The target is a cold-shock protein from Phascolarctobacterium: MVIVGKVKWFDPNRGFGFIEHGGKGKDVFVHFSAIQNITGYRALHDGQHVCYQIVRGKNGPMAINVTPLSFIRA

The starting design is a 72-residue minibinder: PLVIRPEKIYKDGKLAGVRFVNVNDPSEQLVIFRSLVKSEEELKTAARNLIDLYKKEGAIIENEEVIPEEYQ

Backbone model:
Amino acid sequence: MVIVGKVKWFDPNRGFGFIEHGGKGKDVFVHFSAIQNITGYRALHDGQHVCYQIVRGKNGPMAINVTPLSFIRA
Amino acid sequence: PLVIRPEKIYKDGKLAGVRFVNVNDPSEQLVIFRSLVKSEEELKTAARNLIDLYKKEGAIIENEEVIPEEYQ
Repeated sequence: MVIVGKVKWFDPNRGFGFIEHGGKGKDVFVHFSAIQNITGYRALHDGQHVCYQIVRGKNGPMAINVTPLSFIRA
Repeated sequence: PLVIRPEKIYKDGKLAGVRFVNVNDPSEQLVIFRSLVKSEEELKTAARNLIDLYKKEGAIIENEEVIPEEYQ
């Protein structure tokens, strides 16, 4: 059920954006409330990789349980 | 072009994640940890999703057979 995608854009002032993915279909809507927030910051950055789950909303696919993926410095 | 090499990560002999190494900047690695998913099969599926996303963006994937395709 978990899917990996990349934030196409996210507007932190309006609190929503879209995630692109490698599969077929439309970009996935993400609302700030779906972001798994450990630090209190509920925003994403353009180009940020995330994992999430998809559900069908009235206006198309929506992301839930959105968690940023970690970079590891070598 | 961006060149990405997926590599499995093992801890104590168990699959612990998949890292995606930027071959042109190996200090940059993106990791899908096993703890983010419920099974090894779901981890492999999530890794395949990311591989497919990179390909859609025009990246070259080295050693792709580490994460086999499952389109059946």

The binder's third strand pairs with the target's tail, Ser70 to Ala74, while its first helix lies across the target's Val2, Val4 to Lys6, and Glu20 to Gly22. All structures and outcomes here are computed predictions, with nothing measured in a laboratory. Each variant is compared with the parent sequence, the best design so far, and residues belong to the binder unless marked as the target's.

What happens with Leu30Phe, in the third strand? The variant ranks far lower. Leu30 nestles against the target's His49, Leu69 and Phe71, whereas phenylalanine leaves the binder without a reliable placement. The ring may fit this patch poorly.

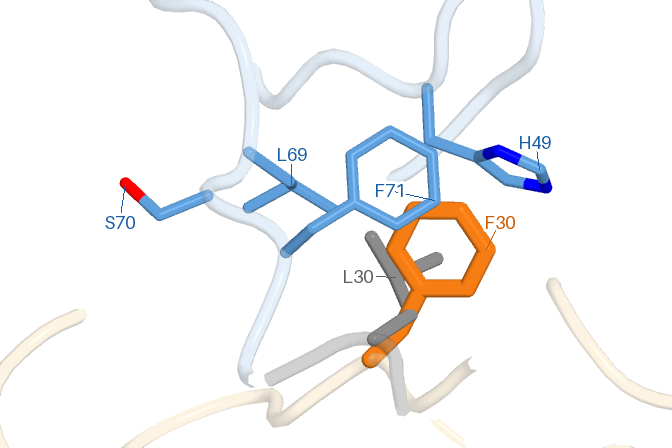
Leu30Phe, with the old side chain gray, the new one orange, and the target's His49, Leu69, Ser70 and Phe71 blue. The close-ups each come from a single predicted structure, whose polar contacts are dashed; the discussion ignores those that don't recur across predictions.

Does shortening an acid on that strand, Glu28Asp, matter? It is predicted to be harmful. Glu28 rests on the target's Phe71, which aspartate, one carbon shorter, seems unable to reach.

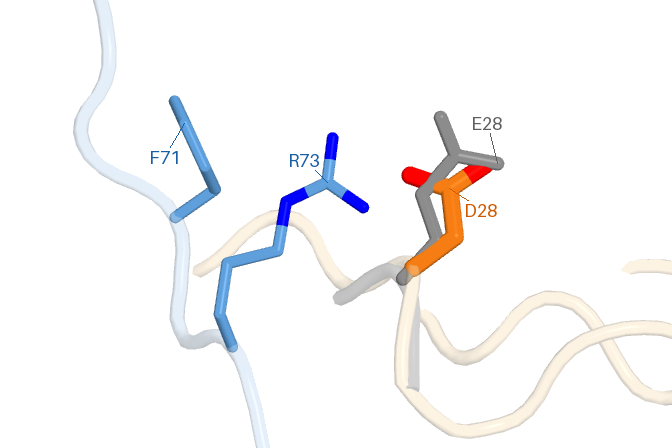
Glu28Asp beside the target's Phe71 and Arg73.

What about Phe33Asn, farther along the strand? This substitution is predicted to be harmless, and the parent sequence stays. Asparagine gives up the ring's contact with the target's Ile72, so that contact is probably dispensable, or offset by new helix packing on the target's Val4 and His49.

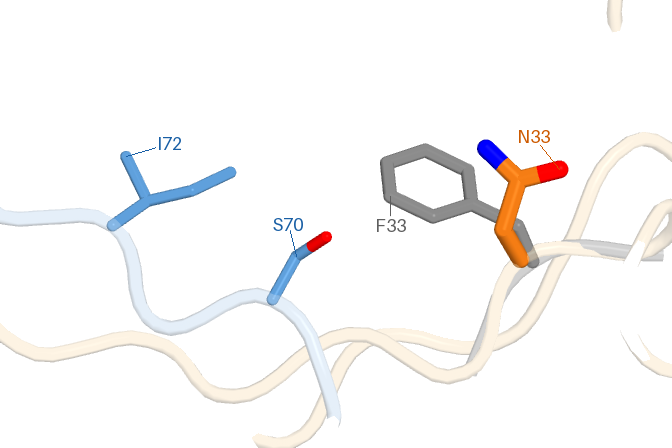
Phe33Asn near the target's Ser70 and Ile72.

How do Leu36Val in a loop and Leu53Ile in the helix fare together? They rank lower. Residue 36 moves from the target's Cys51 to its Thr67, while residue 53 gains the target's Val4 but loses its Lys6, Glu20 and His21. Hydrogen bonds from Glu42 and Lys56 to the target's backbone also disappear. Either substitution could be unsettling the helix.

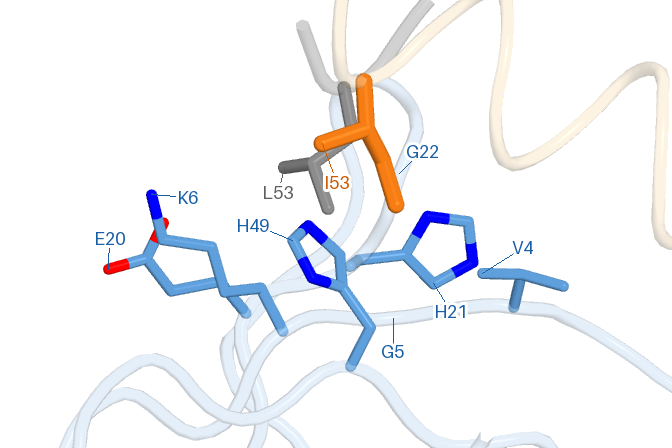
Leu53Ile among the target's Val4 to Lys6 and Glu20 to Gly22.

What if Phe33Pro accompanies Leu36Ile? The ranking hardly changes, and neither is kept. Proline drops the contact with the target's Ile72, while isoleucine preserves leucine's hydrophobic contact with the target's Cys51.

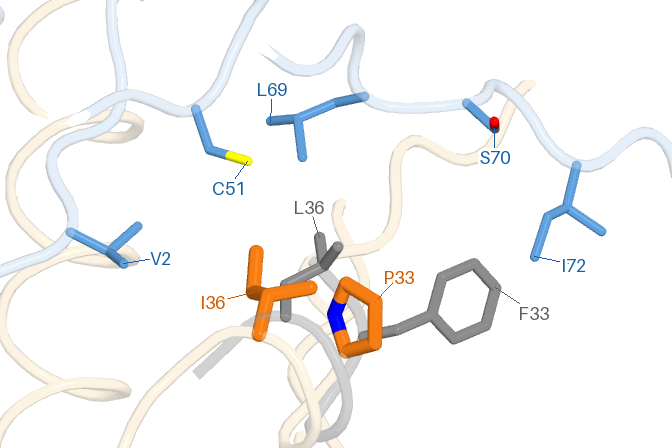
Phe33Pro and Leu36Ile with the target's Cys51, Leu69 and Ile72.

How does the binder take Leu30His with Glu57Tyr in the helix? The pair is predicted to be very harmful, and no dependable complex emerges. Histidine brings polarity to a largely hydrophobic patch, and tyrosine cannot reproduce Glu57's salt bridge to the target's Lys6. Either change might be responsible.

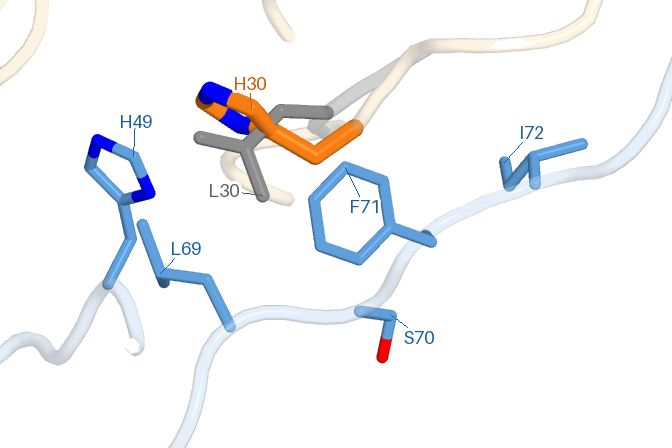
Leu30His, laid onto the earlier design's pose, by the target's His49, Leu69 and Phe71.

And Leu36Ile alone? It ranks higher and enters the parent sequence. Isoleucine, branched nearer the backbone, touches the target's Thr67 as well as its Cys51. Elsewhere, Asp25 gains a salt bridge to the target's Arg73 and Ile32 meets its Leu69, although some contacts with its Val2 and Gly22 go. A closer fit along the tail may explain the gain, which proline at 33 apparently cancels.

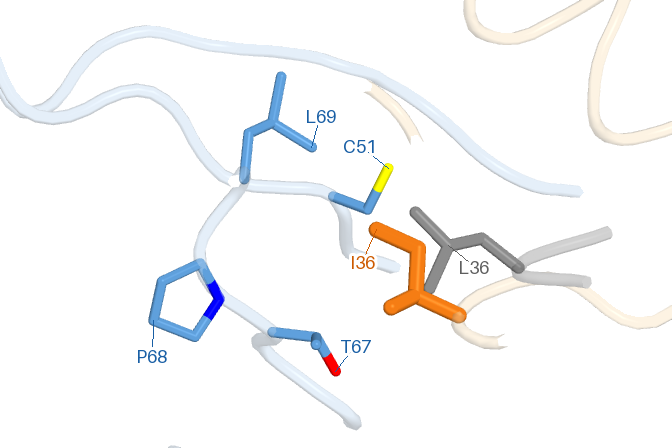
Leu36Ile beside the target's Cys51 and Thr67.

What follows from Ala46Ser and Leu50Trp, both in the helix? This variant ranks far lower and cannot be placed with confidence. In the parent sequence, Ala46 grazes the target's Val2, Val4 and Cys51, and Leu50 leans on its Val4. A hydroxyl may be unwelcome on this nonpolar surface, or tryptophan too bulky.

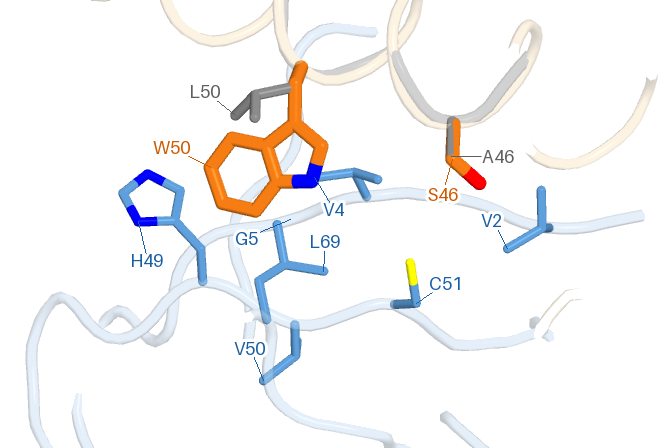
Ala46Ser and Leu50Trp, laid onto the earlier design's pose, near the target's Val2, Val4, His49 and Cys51.

Where does Asn49Gln in the helix, with Glu65Gly in a loop, leave the design? It ranks far lower. Asn49 hydrogen-bonds to the backbone of the target's Val4; glutamine keeps that bond, adds one to the target's Val2 and touches its Ile3. Residue 65 has no lasting target contact in either form, so the contacts do not explain the drop.

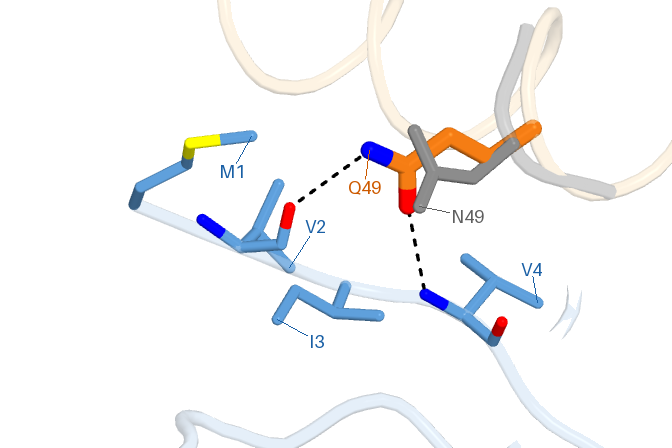
Asn49Gln alongside the target's Met1 to Val4.

What do Lys8Pro in the first strand and Glu40Asp in the helix do? Together they are predicted to be very harmful. Neither position holds the target before or after, yet Asp25 and Glu28 lose the target's Arg73, and Ile36 loses its Thr67, while contacts with its Val2 return. The effect is presumably indirect.

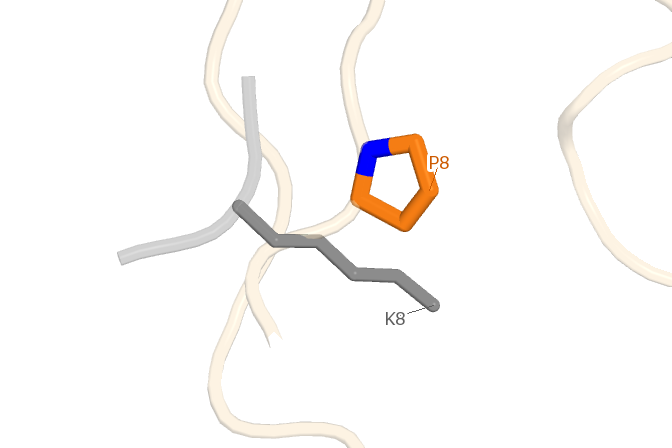
Lys8Pro, with no target residue close enough to draw.

How about Glu42Asp and Ala46Thr, a helical turn apart? The result ranks much lower. The shorter acid loses the target's Val2, and threonine, like alanine, only brushes the surface. Asn49 switches its hydrogen bond from the target's Val4 to its Val2, and Leu53 leaves its Lys6 and His21, suggesting a shifted helix.

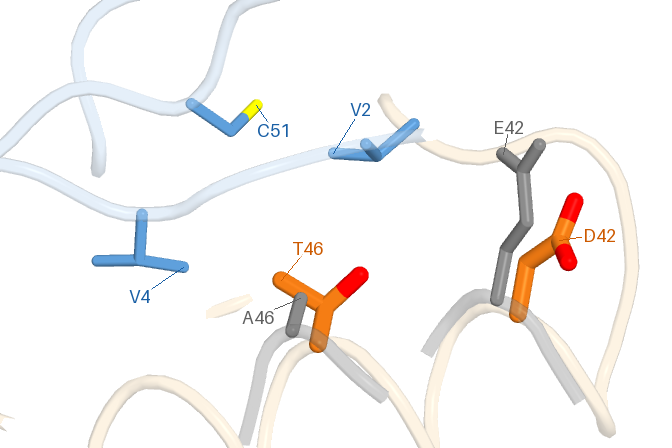
Glu42Asp and Ala46Thr facing the target's Val2, Val4 and Cys51.

What comes of combining Leu30Tyr and Ala46Val? The combination is predicted to be very harmful, with no trustworthy placement to inspect. Both side chains grow, so crowding is plausible, either where Leu30 meets the target's tail or where Ala46 approaches its Val2 and Val4.

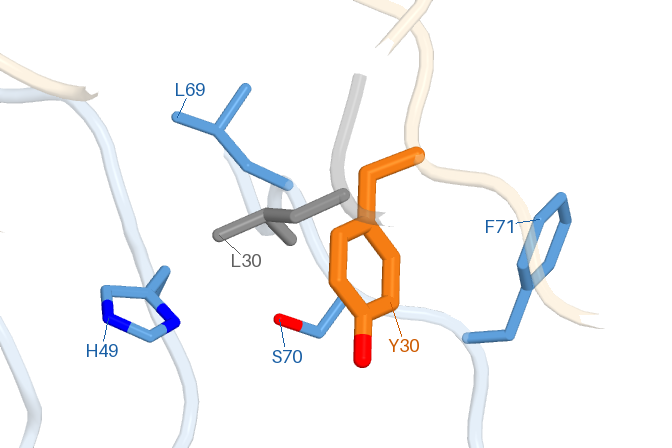
Leu30Tyr with the target's His49, Leu69 and Phe71.

Do Phe33His and Leu50Ile make a difference? They rank far lower. Histidine loses the contact Phe33 now makes with the target's Ser70, while isoleucine retains the target's Val4. Asp25, Ser27 and Glu28 lose contacts with the target's Arg73 or Ala74, so a loosened tail may be the cost, though neither substitution can be singled out.

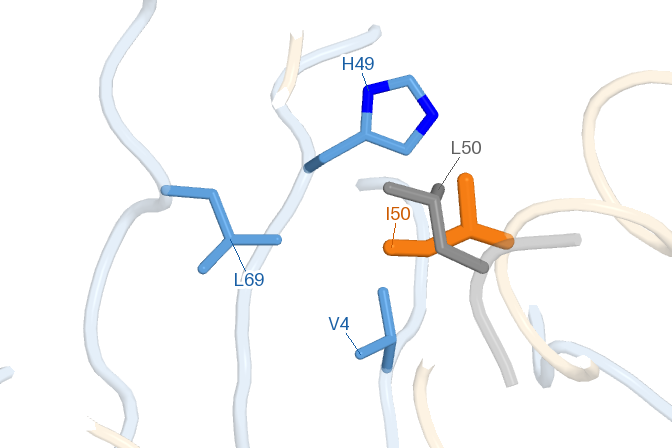
Leu50Ile near the target's Val4, His49 and Leu69.

What if Asn49Gln comes with Ile4Leu in the first strand? This pair is predicted to be helpful, and both join the parent sequence. Leu4 reaches the target's Phe71, where Ile4 has no lasting contact. Gln49 again spans the backbone of the target's Val2 and Val4. These gains seem to outweigh Val31's lost hold on the tail, and they cast suspicion on Glu65Gly in the earlier pairing.

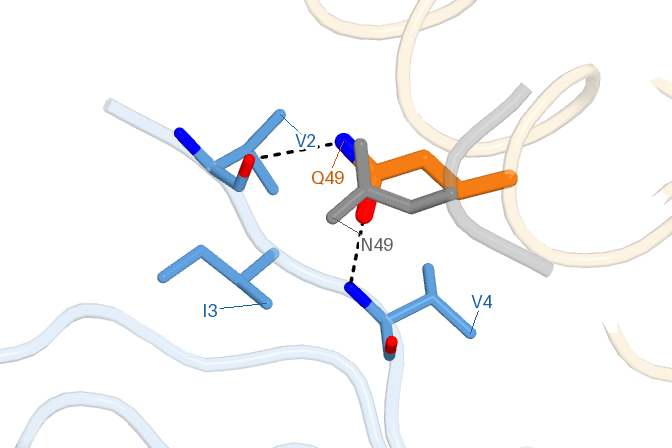
Asn49Gln against the target's Val2, Ile3 and Val4.

How does Lys8Pro fare alongside Tyr54Phe in the helix? The variant ranks higher and becomes the parent sequence. Residue 8 stays off the interface, and either ring at 54 lies against the target's His49 and Phe71. Shedding the hydroxyl might suit that patch, but the unchanged contacts cannot settle the cause. Proline at 8 is evidently tolerable here, making Glu40Asp the likelier source of the earlier drop.

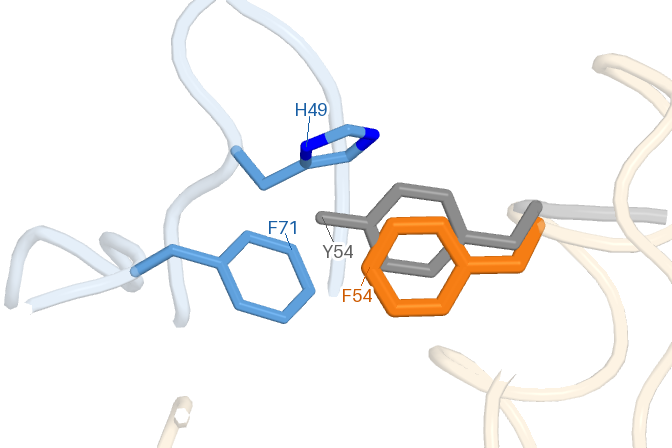
Tyr54Phe beside the target's His49 and Phe71.

What is the effect of Glu42Ser with Gln49Glu? It is predicted to be very harmful. Serine loses the target's Val2, as do Thr45 and Ala46. Residue 49 keeps the target's Val4 but loses its Val2 and Ile3. Unlike glutamine, charged glutamate cannot donate a hydrogen bond to a backbone carbonyl, which may contribute.

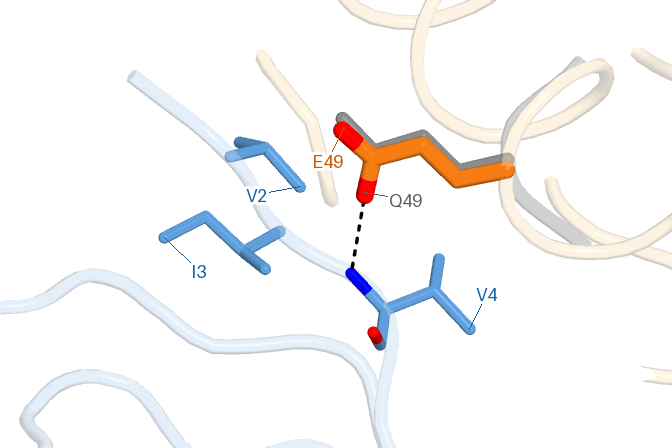
Gln49Glu next to the target's Val2, Ile3 and Val4.

What does Leu30Gln do on its own? It ranks far lower. Leucine now sits against the target's Leu69, Ser70 and Phe71, which glutamine merely skims, and Leu4 also loses the target's Phe71. A polar amide appears to be a poor replacement for this hydrophobic packing.

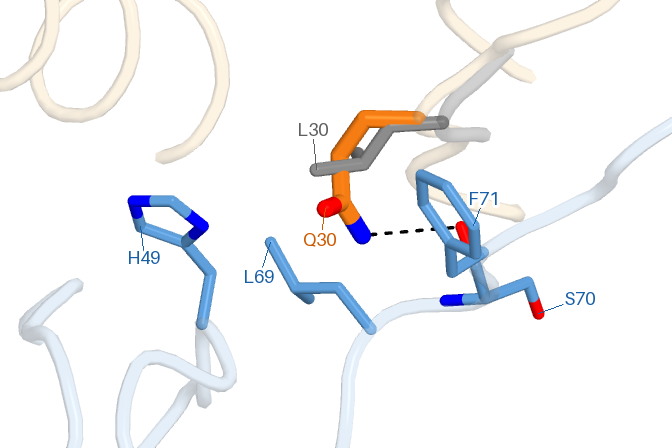
Leu30Gln, with the old binder laid onto the new pose, by the target's His49 and Leu69 to Phe71.

The best design carries Ile4Leu, Lys8Pro, Leu36Ile, Asn49Gln and Tyr54Phe, and ranks far higher than the start, with a confidently predicted interface. Its sequence is: PLVLRPEPIYKDGKLAGVRFVNVNDPSEQLVIFRSIVKSEEELKTAARQLIDLFKKEGAIIENEEVIPEEYQ

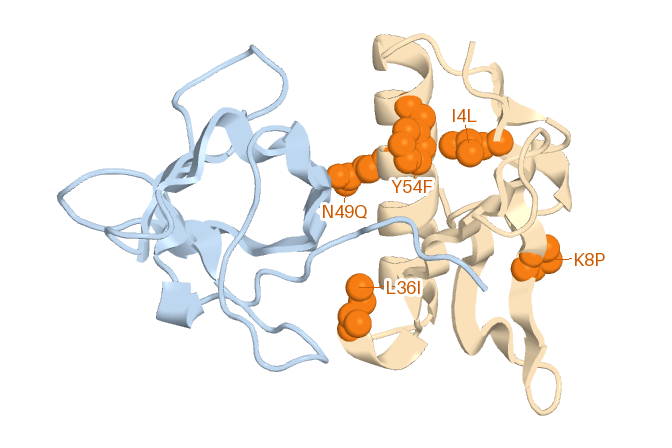
The final complex, with the target pale blue, the binder pale orange, and side chains that differ from the start as orange spheres.

So what does this target want? Along its tail, the predictions favor backbone pairing through Ser27 and Gln29, with Asp25 and Glu28 meeting the target's Arg73. They favor leucine at 30, within a hydrophobic group that includes Leu4, Leu50 and Phe54 and covers the target's His49, Leu69 and Phe71. Isoleucine suits position 36, against the target's Cys51 and Thr67. The favored helix sets Glu42 and a small Ala46 on the target's Val2, offers the Gln49 amide to the neighboring backbone, and retains Leu53 on the target's Gly5 and Glu57 opposite its Lys6.

The predictions argue most clearly against aromatic or polar residues at 30, and also against a shorter acid at 28. Shortening 42, enlarging 46, charging 49 or replacing Leu50 looks unfavorable too, as do Glu40Asp and Glu65Gly away from the interface, although that evidence comes only from paired substitutions.